Interviewer: The target is the nucleoid protein Alba from Desulfurococcaceae.

Target sequence: MSSERVLNVGRKSLDDYIVEVILMFQEGSERVVLKGVGPYISRAVDLYNALVSRMGDSVELVKVGIGSERIKGRMKPFIAIEIRKKY

Starting minibinder sequence: HMTKQEILKVVLAVFAEMVRRLPEFPDVLSIEVEATPEGYEIETRFVKGGKEKVKRKKLPNLRAALKYLKKVAKKMNVSEEGIRKLDELIAS

Computed backbone of the complex, before any changes:
Amino acid sequence: MSSERVLNVGRKSLDDYIVEVILMFQEGSERVVLKGVGPYISRAVDLYNALVSRMGDSVELVKVGIGSERIKGRMKPFIAIEIRKKY
Amino acid sequence: HMTKQEILKVVLAVFAEMVRRLPEFPDVLSIEVEATPEGYEIETRFVKGGKEKVKRKKLPNLRAALKYLKKVAKKMNVSEEGIRKLDELIAS
């Protein structure tokens, strides 16, 4: 069965996030969504690029989305980058 | 022939640019592009007449997908600068 985990990108180092994504895949997640909200949108994109640089063809981009969502009464823009492990 | 990965990476670049303008268009809730066996599916969620609406469009390749995204952006009254940015990405 497919499963999906969301990683909310914040202030941790990109290397720490890469480890978290690898662990999510090892724990059986098929897909991981890299989500960046407001000021963290660019960091989510940076994380995706770092994952591709580190893992190459082991990671597949499946879906990309943008939008706005309510967080603590305010509408904030977000990006969602869905990846899967190929093997 | 472009792979699905190459195509979605272009979409990611386009979306990274568009997302910064999204707060200027409060009726646009989300725009998503997903790879499917038949090509690509673009889903837009937006408010019209006070109601949330969802529109889904299936497209066979990147050029078609980007042209559709440009159409959606124009329909949602995205600025001239935003449209020009999309045209630049389509041309690249």

Designer: Every structure and effect described here is predicted by computer rather than measured.

Interviewer: What does R20E/L29K do to the binder?

Designer: R20, on the first helix, grazes target S42, while L29, on the first strand, forms a backbone hydrogen bond with target S68. The pair is predicted to be harmless. E20 only brushes the target, and K29 keeps the bond, probably because it needs no particular side chain.

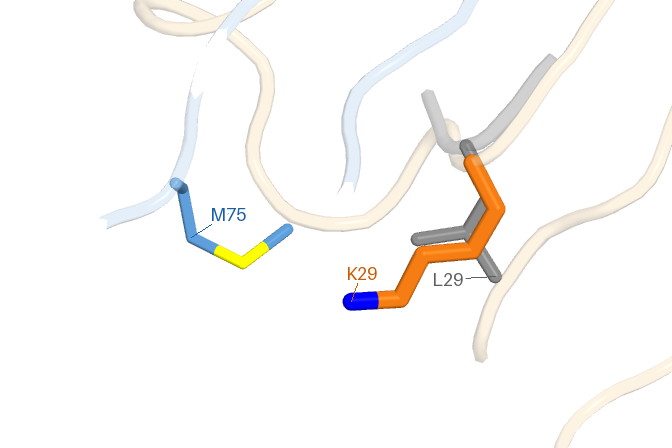
Binder L29K beside target M75, with the old side chain gray, the new one orange and the target blue. Here and below, any dashes link polar atoms that lie close in one sampled model; a bond that most other predictions lack is treated as absent in the text.

Interviewer: And Q5R/I31V?

Designer: Q5 rests against target E60 and L61, hydrogen bonding to the latter's backbone, and I31 pairs with the backbone of target I66. Predicted binding is about the same. R5 finds other target partners, touching V52, bonding to the G56 backbone and forming a salt bridge with D57, perhaps an even trade. V31 keeps the pairing.

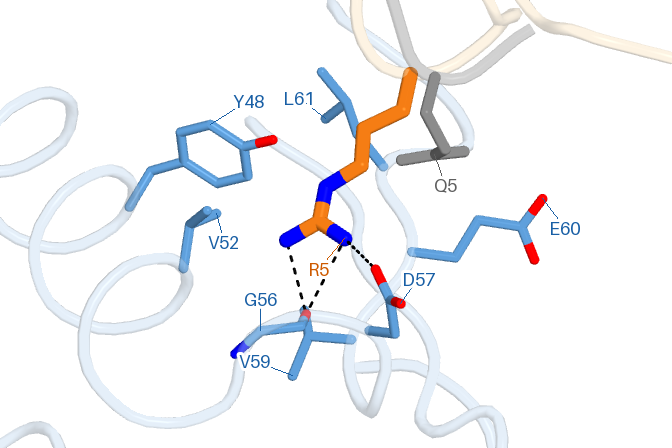
Binder Q5R among target V52, G56, D57, E60 and L61.

Interviewer: What about V28L/L29H?

Designer: V28, in a loop, skims target S68, the backbone partner of L29. The prediction hardly moves. L28 has no stable contact and H29 retains the bond, so neither side chain seems to contribute much.

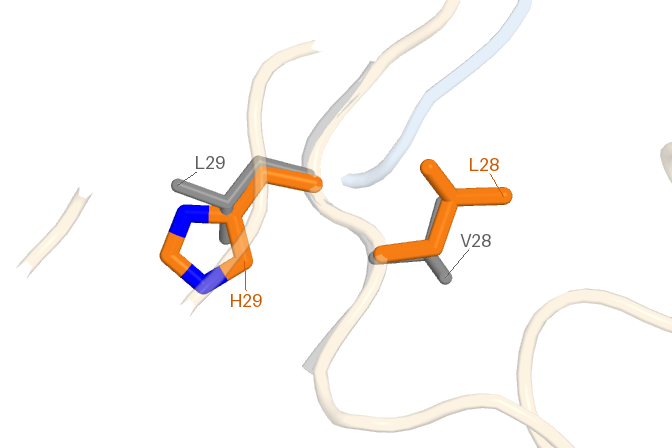
Binder V28L/L29H, with no target residue near enough to show.

Interviewer: How does Q5M/L29Y fare?

Designer: Q5 and L29 bond to the target backbone at L61 and S68 respectively. This mutant is a predicted loss. M5 touches target E60 but loses the L61 bond, Y29 keeps its bond and adds target M75, and binder L22 leaves target I66. Methionine's lack of a hydrogen bond donor may matter, though the tyrosine could also be responsible.

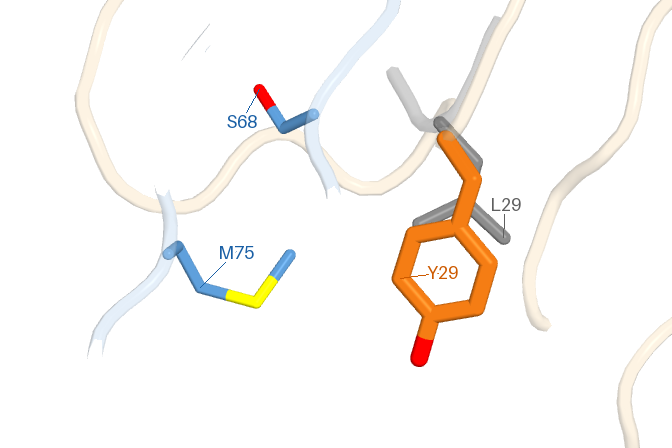
Binder L29Y with target S68 and M75.

Interviewer: What happens with L29K/G49K?

Designer: L29 pairs with target S68, while the loop residue G49 has no lasting target contact. The mutations are predicted to be harmless. The pairing survives and K49 stays off the interface, so the added charges apparently find no partner.

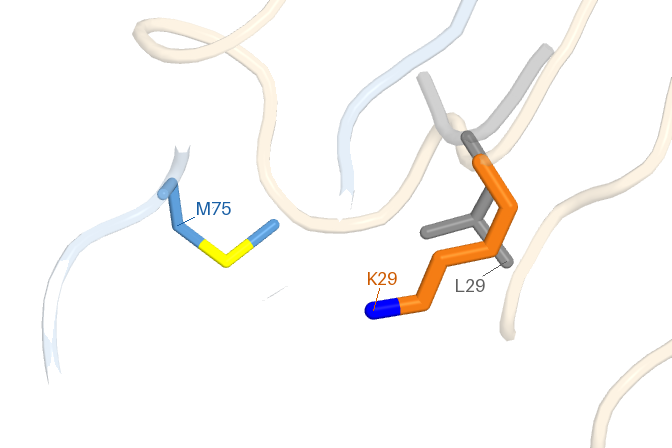
Binder L29K near target M75.

Interviewer: And the charge reversals R20E/E34K?

Designer: R20 lies at the fringe by target S42, whereas E34, on the strand, forms a salt bridge with target R31 and touches target K63. Predicted binding holds level. E20 stays peripheral, and K34 keeps the K63 contact without the bridge, which suggests that bridge is dispensable.

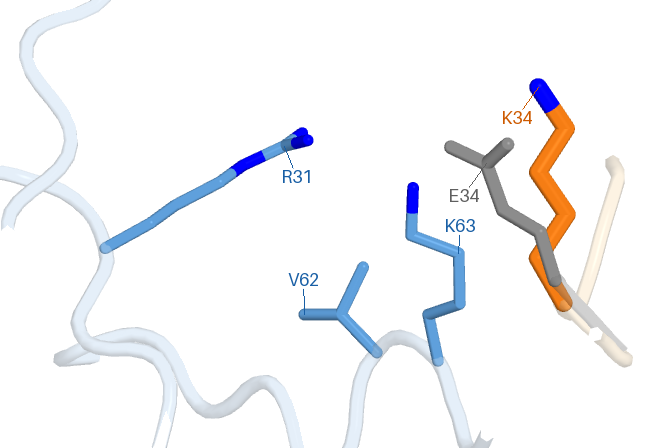
Binder E34K with target R31, V62 and K63.

Interviewer: What does V28T/L29Q give?

Designer: Both old residues sit by target S68, V28 loosely and L29 through its backbone. No real change is predicted. T28 makes no consistent contact and Q29 preserves the bond, again pointing to the backbone as what counts here. The starting design remains the reference.

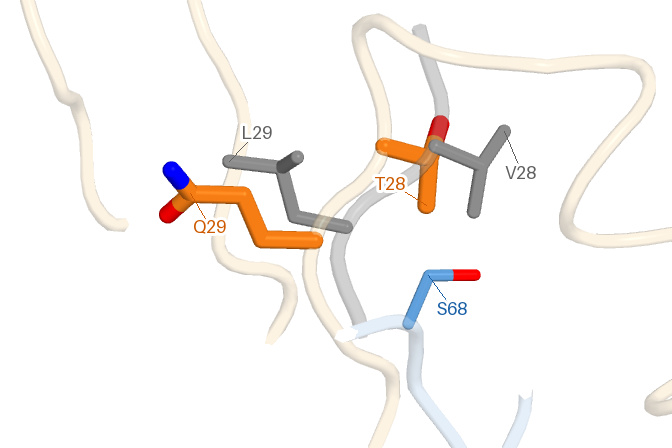
Binder V28T/L29Q beside target S68.

Interviewer: How about Q5S/F15L?

Designer: Q5 contacts target E60 and L61, and F15, further along the helix, covers target V64, G65 and I66. This mutant is predicted to bind more tightly and becomes the reference. S5 keeps the L61 hydrogen bond, and L15 touches V64 and I66. Binder K9 gains target Y48, and binder I31 replaces M18 against I66. Smaller side chains may let the helix settle differently, but neither mutation can take sole credit.

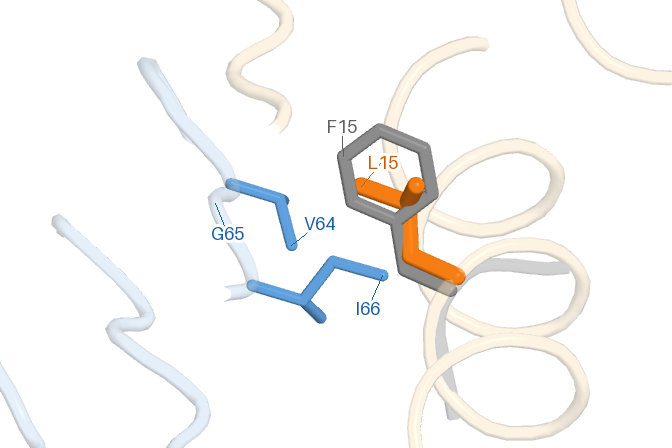
Binder F15L against target V64, G65 and I66.

Interviewer: From there, what does L15W/I31V do?

Designer: L15 touches target V64 and I66, and I31 also leans on I66. The combination is predicted to be harmful. W15 spans V64 through I66, while V31 keeps its backbone bond but loses the packing. Tryptophan may be too bulky, or valine, tolerated earlier, too short in this setting.

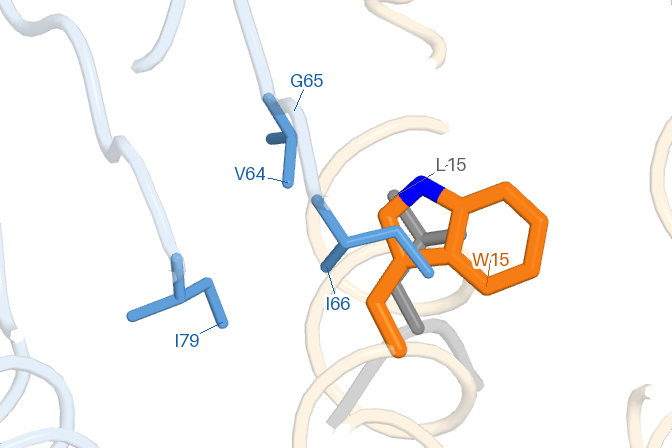
Binder L15W with target V64, G65, I66 and I79.

Interviewer: And L8A/L15F?

Designer: L8, on the helix, sits against target L61 and V62, and L15 against target V64 and I66. The result is a predicted gain, and both mutations enter the reference. A8 meets target Y48 and L61, F15 regains target G65, and binder K9 shifts to target N49, although S5 loses its hydrogen bond. A small residue at 8 plausibly complements a ring at 15, which can lie over the space glycine leaves.

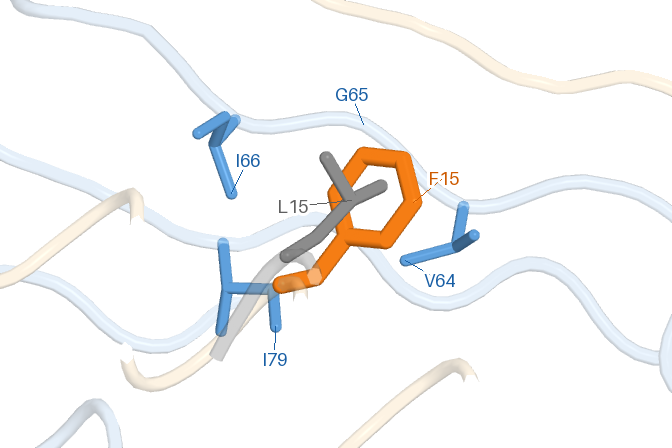
Binder L15F with target V64, G65, I66 and I79.

Interviewer: What comes of A8V/F15V?

Designer: A8 contacts target Y48 and L61, and F15 lies across target V64 to I66. The mutant is predicted to bind more weakly. V8 keeps both partners, but V15 scarcely reaches the target, and binder E32 loses a salt bridge with target K63. Poor coverage of the hydrophobic patch is the likelier cause.

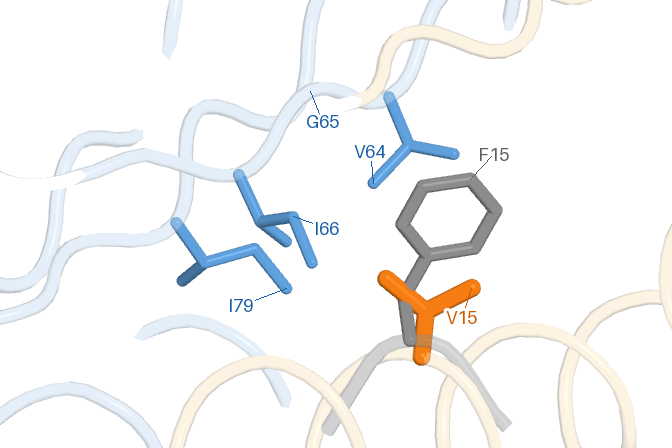
Binder F15V with target V64, G65, I66 and I79.

Interviewer: What about I31F/E32L, on the strand?

Designer: I31 bonds to and rests on target I66, while E32 touches target G65 and bridges to K63. The predicted effect is neutral. F31 keeps both interactions, and L32 still touches K63, so the charge pair appears optional, unless the new ring compensates.

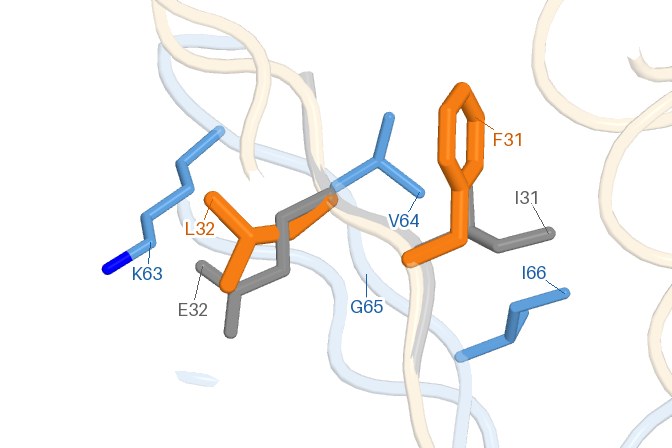
Binder I31F/E32L along target K63, V64, G65 and I66.

Interviewer: And A13E/F25H?

Designer: Neither A13 in the helix nor F25 in a loop consistently reaches the target. Replacing them is predicted to be harmless. The new residues also stay clear, which probably explains it, although binder K9 loses target N49.

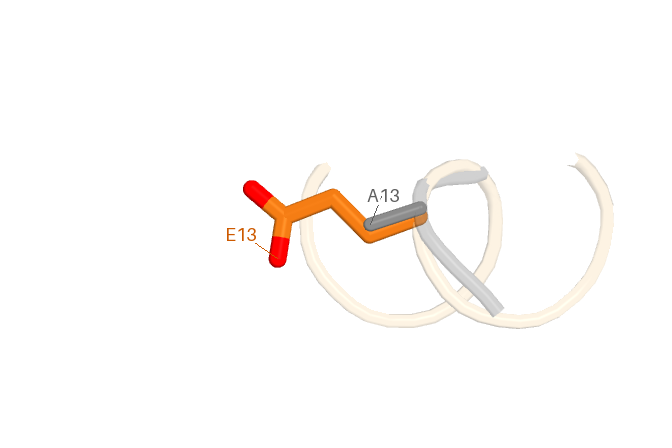
Binder A13E, with no target residue close enough to appear.

Interviewer: How does F15L/A16F turn out?

Designer: F15 covers target V64 to I66, and A16 only grazes target V45 and I79. Weaker binding is predicted. L15 gives up target G65, F16 reaches target I41 and S42, and binder K9, M18 and V19 lose contacts. Since L15 was part of an earlier predicted gain, bulk at 16 may be displacing the helix.

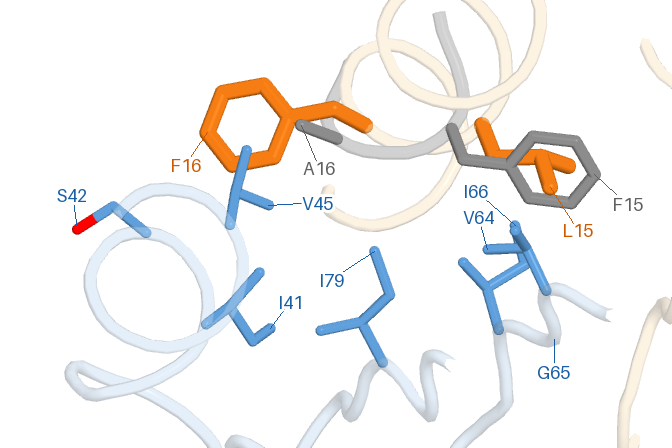
Binder F15L/A16F among target I41, S42, V45, V64 and I66.

Interviewer: What does V19A/V33L do?

Designer: V19, on the helix, touches target I41, I66, P77 and F78, and V33 pairs with the backbone of target V64. Together the mutations are predicted to be helpful, making this the reference. A19 keeps I41 and I66, and L33 keeps the pairing. Binder L12 gains target V45 and binder L22 gains target P77, so the helix may seat better, through either mutation or both.

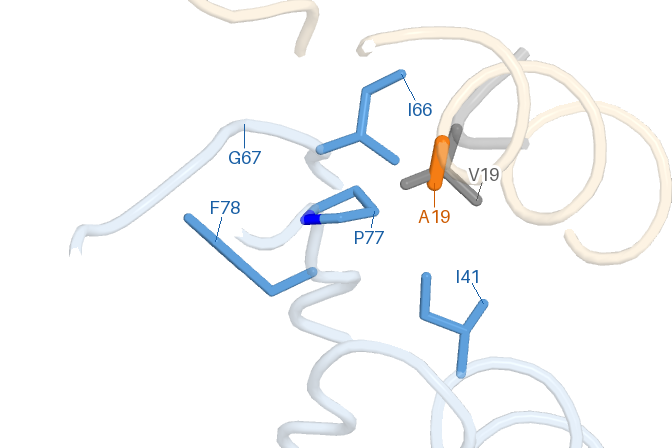
Binder V19A among target I41, I66, G67, P77 and F78.

Interviewer: And F15V/A16P?

Designer: F15 still spans target V64 to I66, with A16 lightly touching target I41, V45 and I79. This is a predicted loss. P16 settles against I79, but V15 hardly makes contact and binder A19 loses I41. Valine again seems too short, and proline may also distort the helix.

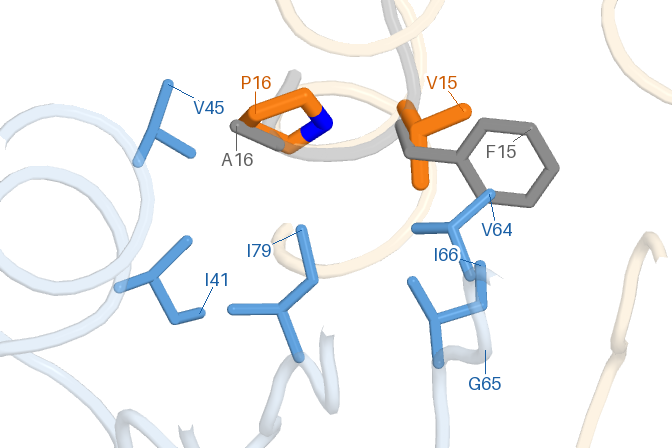
Binder F15V/A16P among target I41, V45, V64, I66 and I79.

Interviewer: What about A8S/I31R?

Designer: A8 lies against target Y48, and I31 against its backbone partner, target I66. Predicted binding is essentially unchanged, so the reference stands. S8 adds a hydrogen bond to Y48, and R31 keeps both I66 interactions, presumably packing through its aliphatic stem. Binder F15 loses target G65, which may offset the new bond.

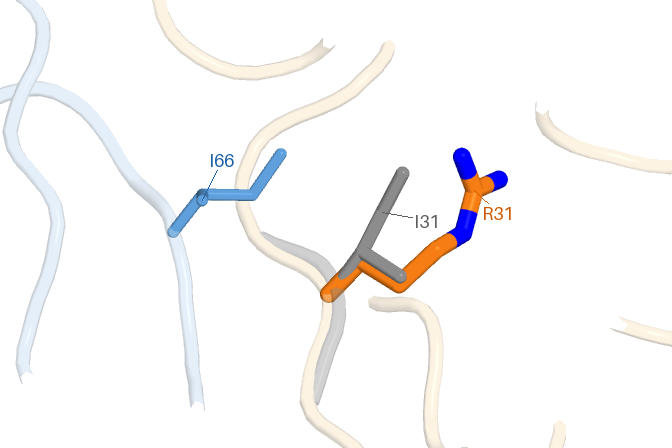
Binder I31R beside target I66.

Interviewer: Which design is best overall?

Designer: The one carrying Q5S/L8A/V19A/V33L. It is predicted to bind far more tightly than the start, with a confidently modelled interface.

Its sequence: HMTKSEIAKVVLAVFAEMARRLPEFPDVLSIELEATPEGYEIETRFVKGGKEKVKRKKLPNLRAALKYLKKVAKKMNVSEEGIRKLDELIAS

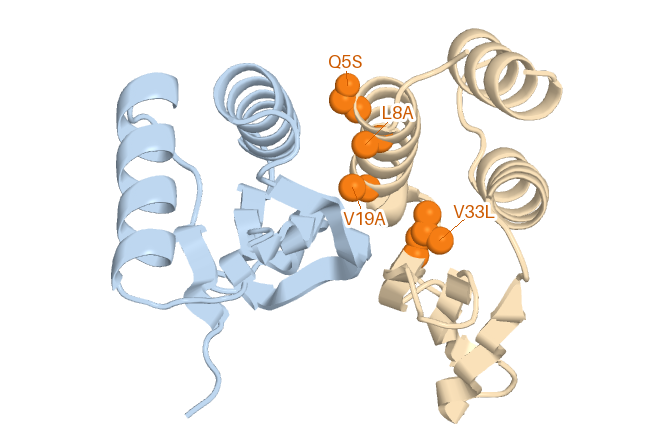
The whole final complex, with the target pale blue, the binder pale orange and side chains that differ from the start as orange spheres.

Interviewer: So what does this target want from a binder?

Designer: The predictions favor a strand that pairs with the target's strand, and a helix that covers the hydrophobic surface alongside. Binder positions 31, 33 and 35 bond through their backbones to target I66, V64 and V62. Side chains on that strand are fairly free: isoleucine, phenylalanine and arginine all serve at 31, and salt bridges from 32 and 34 appear unnecessary.

On the helix, they favor leucine at 12 against target V45, Y48, L61, V64 and I81, phenylalanine at 15 across target V64 to I66, and leucine at 22 by target I66 and P77. Small residues suit the positions around these: serine at 5, alanine or serine at 8, and alanine at 16 and 19.

The mutants with predicted losses argue against valine or tryptophan at 15, phenylalanine or proline at 16, and Q5M/L29Y. Because the mutations all come in pairs, each preference at a single position remains an inference.